# Mutating a nanobody against a TIGR01244 family phosphatase

The target was a TIGR01244 family phosphatase from Hyphomicrobiales, possibly a single domain of it: MDLKPLDDRVSVSGQVAPGEIGEIARRGFTTLICNRPDGEAPGQPRFEEIAEQAREAGMEAVFLPVTGATLGPAAARQFADAIGRSDGPVLAYCRTGTRSTALWTLSRLMEGDPKDRLRESTARAGYDMSGLLDNA

The binder was a nanobody (VHH), numbered sequentially along its chain, and began as: ELQLVESGGGLVQAGGSLTVSCAASGRAFLILYMGWSRQAPGKERELVAGIYFIGETEYADTVKGRFTISRDNAKNTLYLQMNSLKPEDTAMYYCAAKTFSLSGKRRTYWGQGTQVTVSG

This is the structural model for those sequences.
Amino acid sequence: MDLKPLDDRVSVSGQVAPGEIGEIARRGFTTLICNRPDGEAPGQPRFEEIAEQAREAGMEAVFLPVTGATLGPAAARQFADAIGRSDGPVLAYCRTGTRSTALWTLSRLMEGDPKDRLRESTARAGYDMSGLLDNA
Amino acid sequence: ELQLVESGGGLVQAGGSLTVSCAASGRAFLILYMGWSRQAPGKERELVAGIYFIGETEYADTVKGRFTISRDNAKNTLYLQMNSLKPEDTAMYYCAAKTFSLSGKRRTYWGQGTQVTVSG
Repeated sequence: MDLKPLDDRVSVSGQVAPGEIGEIARRGFTTLICNRPDGEAPGQPRFEEIAEQAREAGMEAVFLPVTGATLGPAAARQFADAIGRSDGPVLAYCRTGTRSTALWTLSRLMEGDPKDRLRESTARAGYDMSGLLDNA
Repeated sequence: ELQLVESGGGLVQAGGSLTVSCAASGRAFLILYMGWSRQAPGKERELVAGIYFIGETEYADTVKGRFTISRDNAKNTLYLQMNSLKPEDTAMYYCAAKTFSLSGKRRTYWGQGTQVTVSG
């Protein structure tokens, strides 16, 4: 399990397995956000299975799926709202973590965070957001 | 605003390869999508390939397996590698970018085009 912190509240990852959810909860996460639509790949865990395991482990589970076509300011606002409602640290995931990182980056840009800070945070996490940050 | 400049077009023999590129310059808040469309004489402009800023791609059925779209984020440049070219690929190739602002306003920008001619 390879979780990448973006800031003190939010971490991102690729696809979460149902068997990993207990450890995610033990690490102190209180909210799990799924940014991956169901049915993207054979053998992909359905969101409802992940959500059931998250609830059993005492976490909230939020379904906020995005594709390249639907990722944008509206989805970023919904993402930020879900983070704001969380009682503690948030893990967001998609297939590789890229969409989740893009949502976080866009939400922080919309809040006025400095681009240099966002570039550093996402690069340290292993995600290249220069396509988003270099044009703003 | 945003300006798109295509390059790399030319004459190539059937079965050959060619790379066209599109350099984006100027200011746009978020370039959501960049893509290539083409227009042959007497035909409507048609989508060839596109790429979203998170890396998801799409291709017209007529070019799948032969064309590869890619984007260099550091150079803000879009590429289309065209292999196994056919005479029916002859067209003016246009770069497009779809952008939006933080307020959600959407715009589409087009380049001037670069000619690709495939001789049999």

No affinity measurements support the outcomes below; they, like the structures, are computed predictions.

## 1. Ile54→Asp

In the starting design, which was the first parent, binder Ile54 in CDR2 rested against target Gly68, Thr98 and Arg99. With Ile54→Asp applied, contact with the target was predicted to weaken.

The candidate could not be placed reliably on the target. Although aspartate might have paired with target Arg99, the loss of nonpolar surface and the cost of stripping water from a carboxylate probably mattered more.

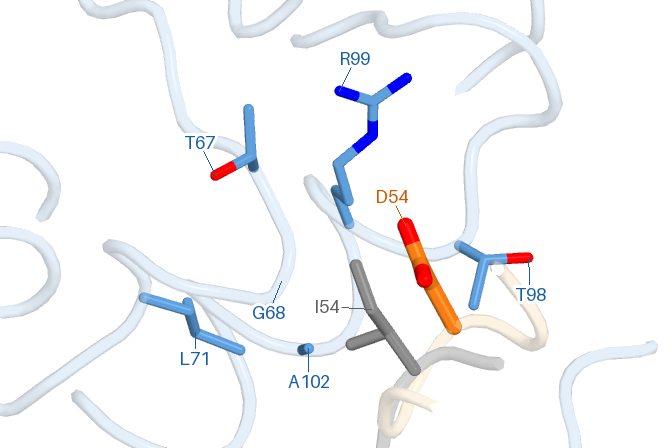
Ile54→Asp, with the old side chain in gray, the new one in orange, and target Thr67, Gly68, Leu71, Thr98, Arg99 and Ala102 in blue. In every panel, a dashed line is a polar contact in that particular model; the discussion ignores those that don't recur across predictions.

## 2. Tyr52→Leu

Binder Tyr52, also in CDR2, lay against target Gly68 and Ala69. For the Tyr52→Leu candidate, computed binding deteriorated.

No dependable binding geometry emerged. Glycine and alanine leave the backbone accessible, and a flat ring probably covered that surface better than a branched leucine could.

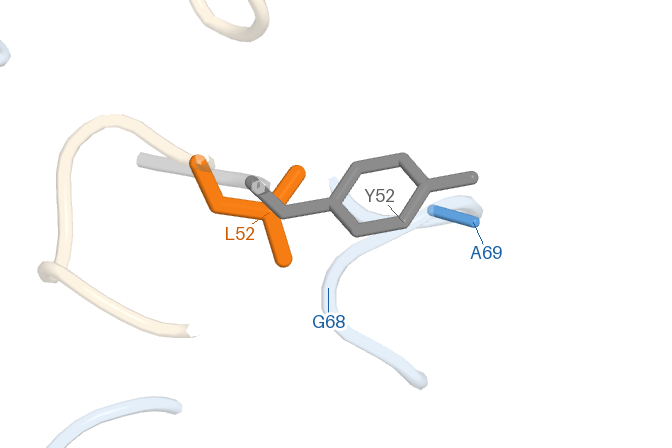
Tyr52→Leu beside target Gly68 and Ala69.

## 3. Phe100→Pro

In CDR3, binder Phe100 contacted target Gly72 and Pro73. Compared with the parent, the Phe100→Pro candidate ranked far lower for predicted binding.

Its position on the target was uncertain. Proline removes the aromatic ring and restricts the backbone, so lost packing and a distorted loop were both plausible causes.

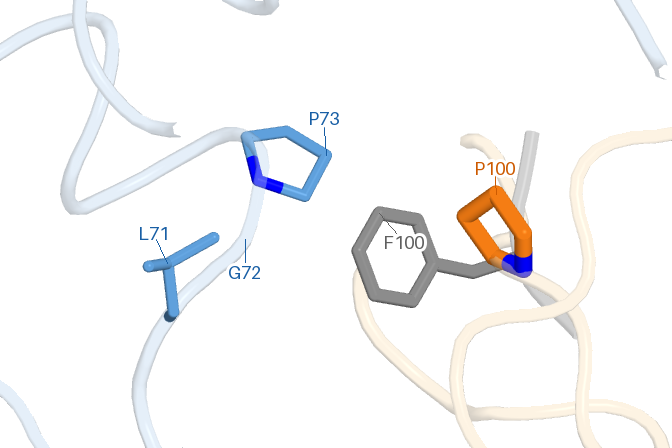
Phe100→Pro superimposed on the parent's pose, with target Leu71, Gly72 and Pro73.

## 4. Leu30→Ile

Binder Leu30 in CDR1 leaned on target Leu132. With Leu30→Ile in place, the target was expected to be held more tightly.

Ile30 kept that contact and also reached target Leu106 and Ala136. Binder Phe100 gained target Leu106, while binder Phe29 lost target Ala136 and binder Leu102 lost target Met110. Since leucine and isoleucine are isomers, the benefit probably came from a shape better suited to this nonpolar patch. This candidate became the parent.

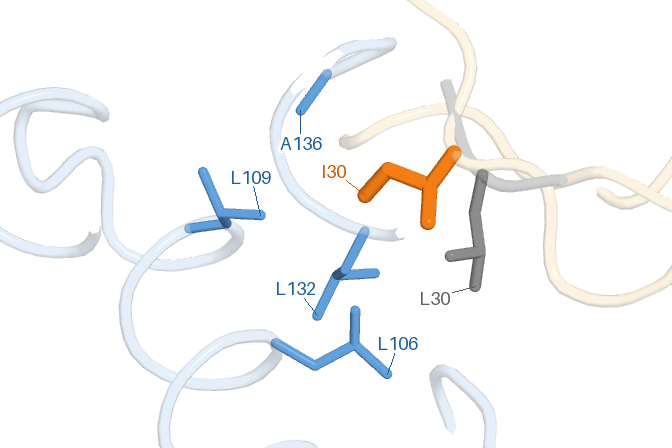
Leu30→Ile among target Leu106, Leu109, Leu132 and Ala136.

## 5. Leu102→Ala

In the new parent, binder Leu102 in CDR3 touched Leu109 on a target helix. When Leu102→Ala was applied, the modelled interaction weakened.

Alanine made no consistent contact. Binder Phe29 picked up target Leu109 but lost its backbone hydrogen bond with target Asn135, and binder Ile30 lost target Ala136. A methyl group was probably too short to reach the helix, and leucine was retained.

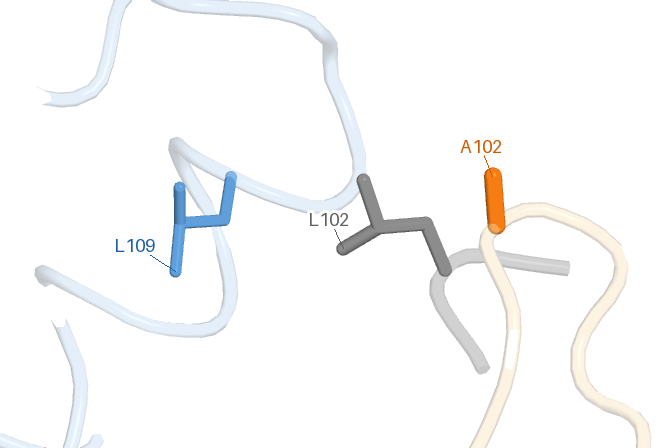
Leu102→Ala opposite target Leu109.

## 6. Gly104→Lys

Binder Gly104 in CDR3 only grazed target Pro73. For the Gly104→Lys candidate, binding was predicted to deteriorate.

The lysine lay close to target Arg77, and the backbone hydrogen bond between binder Phe29 and target Asn135 disappeared. Repulsion between the two positive charges, perhaps with the loss of glycine's flexibility, may have outweighed new contacts from binder Ile54 and Phe100 to target Leu71 and Met110, respectively.

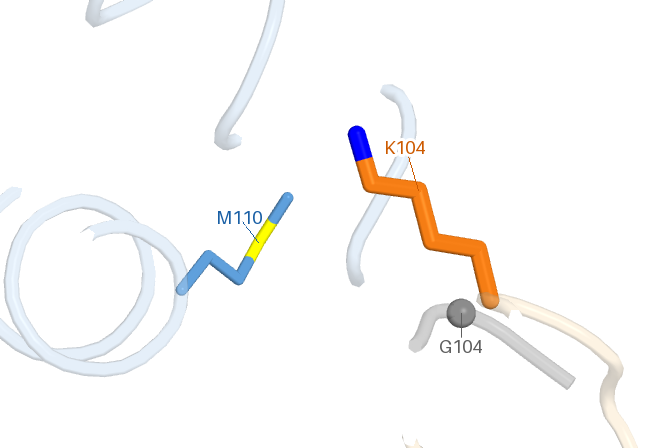
Gly104→Lys shown with target Met110.

## 7. Phe100→Leu

The ring of binder Phe100 now met target Pro73 and Leu106. Set against the parent, the Phe100→Leu candidate ranked much lower for computed binding.

It yielded no trustworthy complex to inspect. Leucine is nonpolar and lacks proline's backbone restriction, which suggested that the size and flat face of phenylalanine mattered beyond hydrophobicity alone.

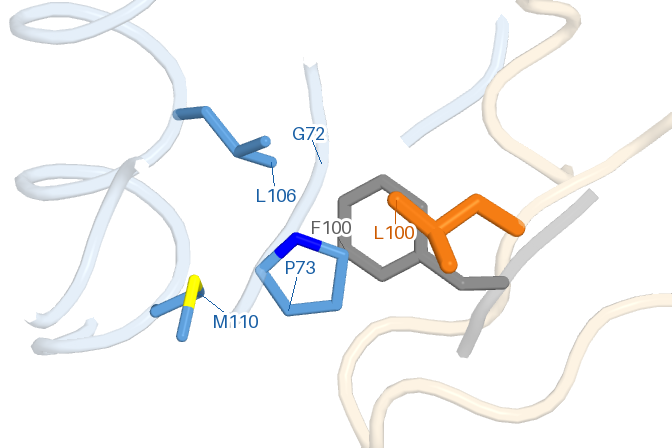
Phe100→Leu with target Gly72, Pro73, Leu106 and Met110.

## 8. Ile31→His

Binder Ile31 in CDR1 made marginal contact with target Asn135. With Ile31→His, the prediction was that the target would be held far more weakly.

Histidine touched the same residue just as lightly, while neighboring binder Ile30 lost target Leu106. Replacing a β-branched side chain with a polar ring may have disturbed the loop, but the contacts did not explain so large a drop.

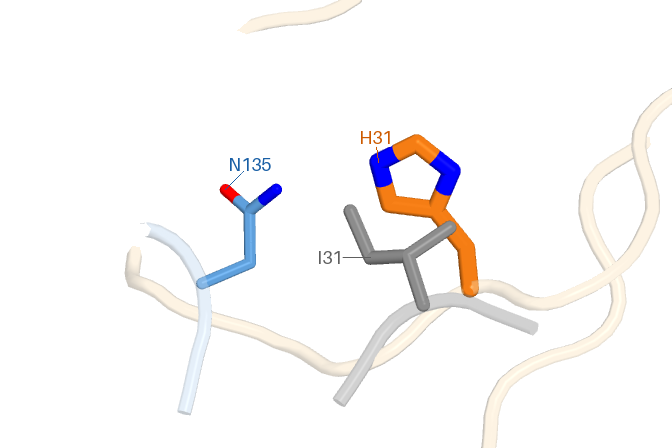
Ile31→His near target Asn135.

## 9. Arg27→Asn

Binder Arg27 in CDR1 also brushed target Asn135. When Arg27→Asn was applied, predicted binding remained about the same.

Asn27 skimmed target Asp134 and Asn135. The backbone of binder Gly26 gained a hydrogen bond to target Asn135 and binder Ile54 gained target Thr98, whereas binder Ile30 lost target Ala136. This peripheral side chain apparently contributed little, and the mutation was not carried forward.

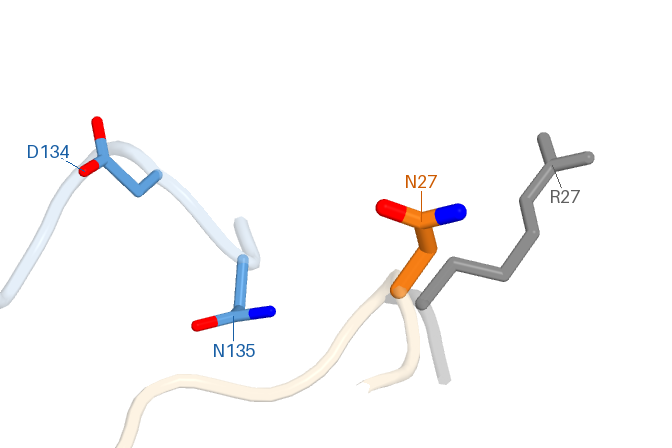
Arg27→Asn alongside target Asp134 and Asn135.

## 10. Tyr52→Phe

Binder Tyr52 still covered target Gly68 and Ala69. For the Tyr52→Phe candidate, binding was expected to persist essentially unchanged.

Phenylalanine preserved both contacts, and the backbones of binder Gly26 and Phe29 added hydrogen bonds to target Asn135 and Ala136, respectively. Taken with the leucine result, this implied that the ring did the work and the hydroxyl was dispensable. The parent kept tyrosine.

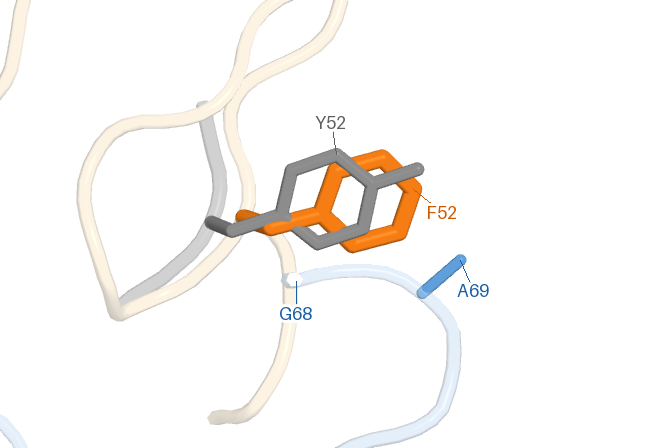
Tyr52→Phe beside target Gly68 and Ala69.

## 11. Phe29→Tyr

Binder Phe29 in CDR1 shared a backbone-to-backbone hydrogen bond with target Asn135. Benchmarked against the parent, the Phe29→Tyr candidate ranked about equally for predicted binding.

The hydrogen bond survived and no other contacts changed. An added hydroxyl presumably left both the ring's role and the main chain undisturbed. Phenylalanine stayed in the parent.

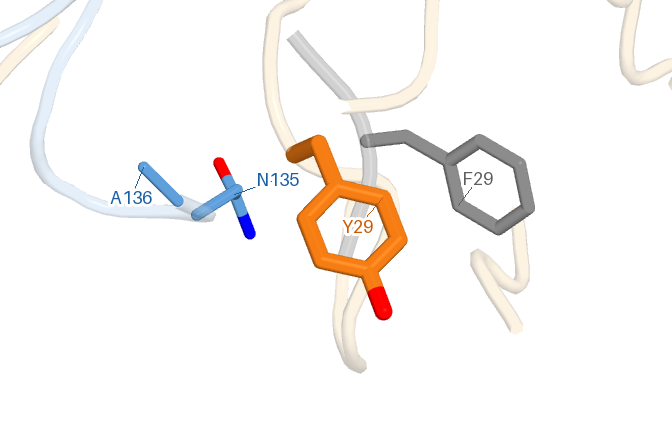
Phe29→Tyr with target Asn135 and Ala136.

## 12. Tyr52→Asn

The mutation Tyr52→Asn put a small amide in place of the binder ring lying on target Gly68 and Ala69. The modelled hold on the target became far weaker.

Asn52 scarcely reached target Gly68, and binder Ile54 lost that residue too. New contacts from binder Ile54 to target Thr98 and from binder framework Asn73 to target Ser130 did not compensate. All three substitutions at this position pointed to a need for a broad aromatic face.

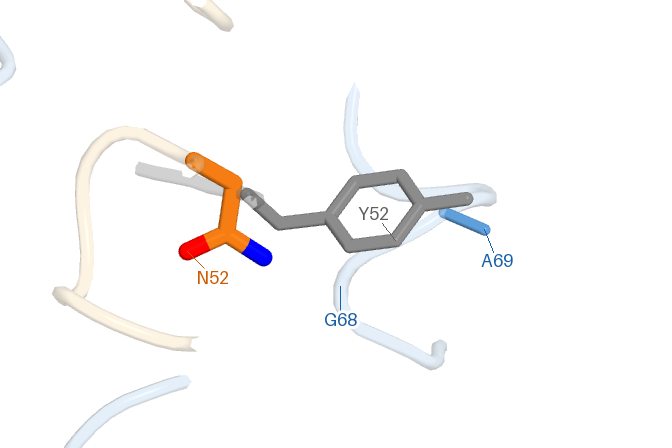
Tyr52→Asn beside target Gly68 and Ala69.

## 13. Arg106→Tyr

Binder Arg106 in CDR3 had no persistent contact with the target. When Arg106→Tyr was applied, the interaction was predicted to strengthen greatly.

Tyr106 settled against target Pro73, as did binder Leu32. Binder Phe29 gained target Leu109 but lost its bond to the backbone of target Asn135; binder Ile54 exchanged target Gly68 for Thr98, and binder Ile30 lost target Ala136. Aromatic rings pack well against proline, which probably explained much of the gain. Removing a positive charge from a loop near target Arg77 may also have helped. This candidate, carrying Ile30 and Tyr106, became the parent.

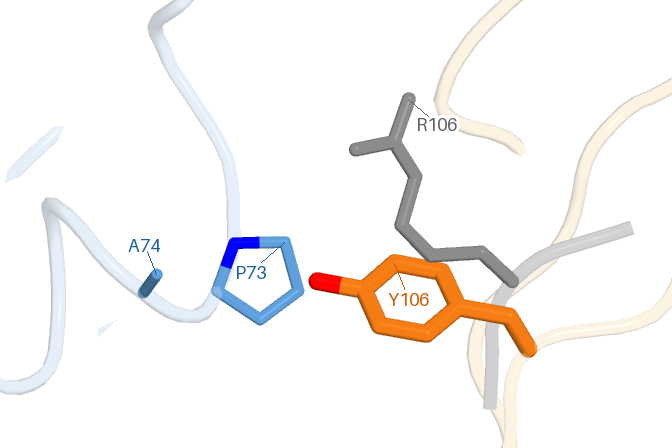
Arg106→Tyr with target Pro73 and Ala74.

## 14. Phe29→Gly

In this parent, binder Phe29 rested on target Leu109, and its backbone formed hydrogen bonds to target Lys115 and Asn135. For the Phe29→Gly candidate, computed binding deteriorated.

Glycine made only glancing contact with target Asn135 and Ala136. Binder Phe53 lost target Gly131 and binder Asn73 lost target Ser130, although binder Leu102 gained target Met110. Since tyrosine had been tolerated, the likely causes were missing bulk and a more flexible CDR1.

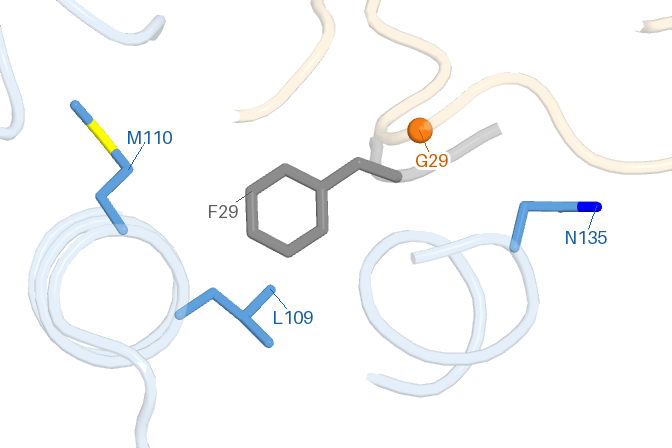
Phe29→Gly with target Leu109, Met110 and Asn135.

## 15. Ala28→Ile

Binder Ala28 in CDR1 lightly touched target Asn135 and Ala136. Relative to the parent, the Ala28→Ile candidate ranked far lower for predicted binding.

Isoleucine made fuller contact with target Ala136, but binder Phe29 came away from target Leu109. The bulkier residue may have crowded the loop against the target's C-terminal end, though these small changes hardly accounted for the size of the loss.

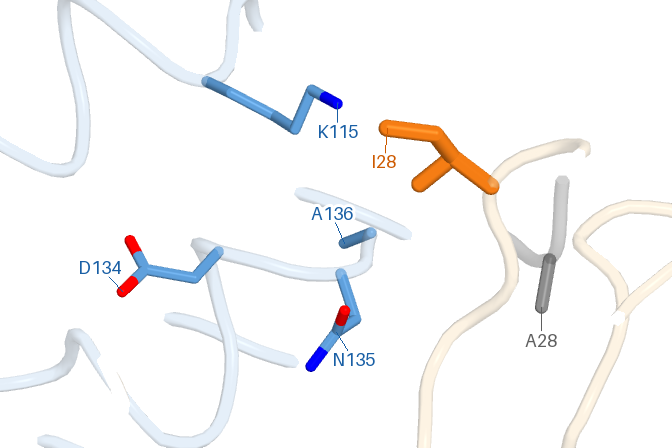
Ala28→Ile near target Lys115, Asp134, Asn135 and Ala136.

## 16. Phe100→His

Binder Phe100 bridged target Pro73 and Met110 in the current parent. With Phe100→His in place, the target was expected to be held much more weakly.

Histidine kept only target Pro73. Binder Phe29 and Leu32 lost target Leu109 and Pro73, respectively, and binder Ile54 traded target Thr98 for Gly68. Together with proline and leucine, this smaller, polar ring suggested that the position required a side chain at once large, aromatic and nonpolar.

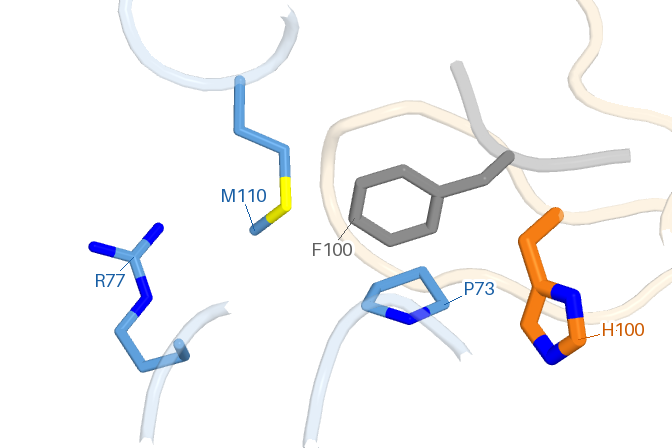
Phe100→His with target Pro73, Arg77 and Met110.

## 17. Leu32→Tyr

Binder Leu32 in CDR1 sat against target Pro73. When Leu32→Tyr was applied, predicted binding strengthened.

Tyr32 itself only brushed target Gly68 and Ala69, but the nanobody shifted on the target. Binder Ile54 regained target Gly68, and binder Phe100 gained target Gly72 and Leu106. Binder Phe29, Ile30 and Phe53 lost target Leu109, Leu106 and Gly131, respectively. The benefit was probably indirect, arising from better seating of other side chains. The mutation was kept.

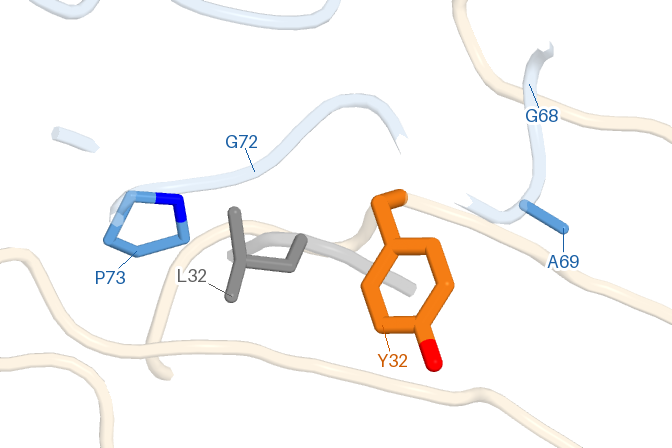
Leu32→Tyr with target Gly68, Ala69, Gly72 and Pro73.

## The highest-ranked design

Candidate 17 ranked best overall, combining Leu30→Ile, Leu32→Tyr and Arg106→Tyr. Its predicted binding was far better than that of the starting design, and its interface was modelled with confidence.

Its sequence was: ELQLVESGGGLVQAGGSLTVSCAASGRAFIIYYMGWSRQAPGKERELVAGIYFIGETEYADTVKGRFTISRDNAKNTLYLQMNSLKPEDTAMYYCAAKTFSLSGKYRTYWGQGTQVTVSG

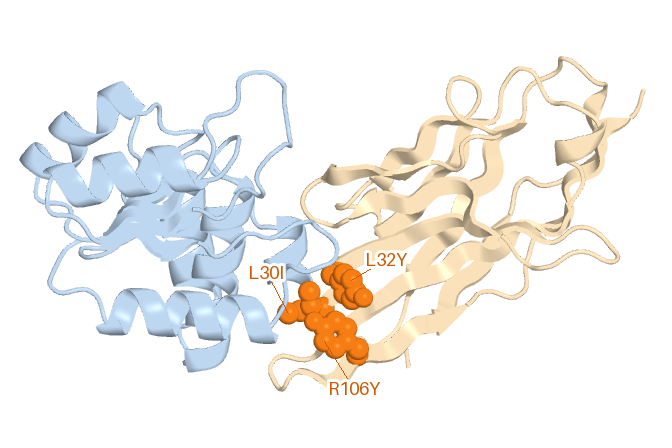
The final complex, with the target in pale blue, the binder in pale orange, and side chains that differ from the start as orange spheres.

## What the target wanted from a binder

The predictions favored a largely nonpolar interface built from all three CDRs. In CDR2, they preferred tyrosine or phenylalanine at position 52, over target Gly68 and Ala69, and hydrophobic Ile54 against target Gly68 and Arg99. Binder Phe53 contacted target Leu71, Ala102 and Leu132, and binder Glu56 hydrogen-bonded to the backbone of target Gly68, but neither was varied.

In CDR3, they favored two aromatic rings, Phe100 and Tyr106, on target Pro73, with binder Leu102 long enough to reach target Leu109 and Met110. In CDR1, they preferred Ile30 against target Leu132, Asn135 and Ala136, along with Tyr32, which seemed to act through the binder's placement. Binder position 27 tolerated asparagine, and position 29 tolerated tyrosine.

In the binder, the predictions argued against removing the ring at 29 or 52, replacing Phe100 with proline, leucine or histidine, and shortening Leu102. They also disfavored aspartate at 54 and lysine at 104, near target Arg77. Light contact did not make a position safe to change, since isoleucine at 28 and histidine at 31 each carried a large predicted cost.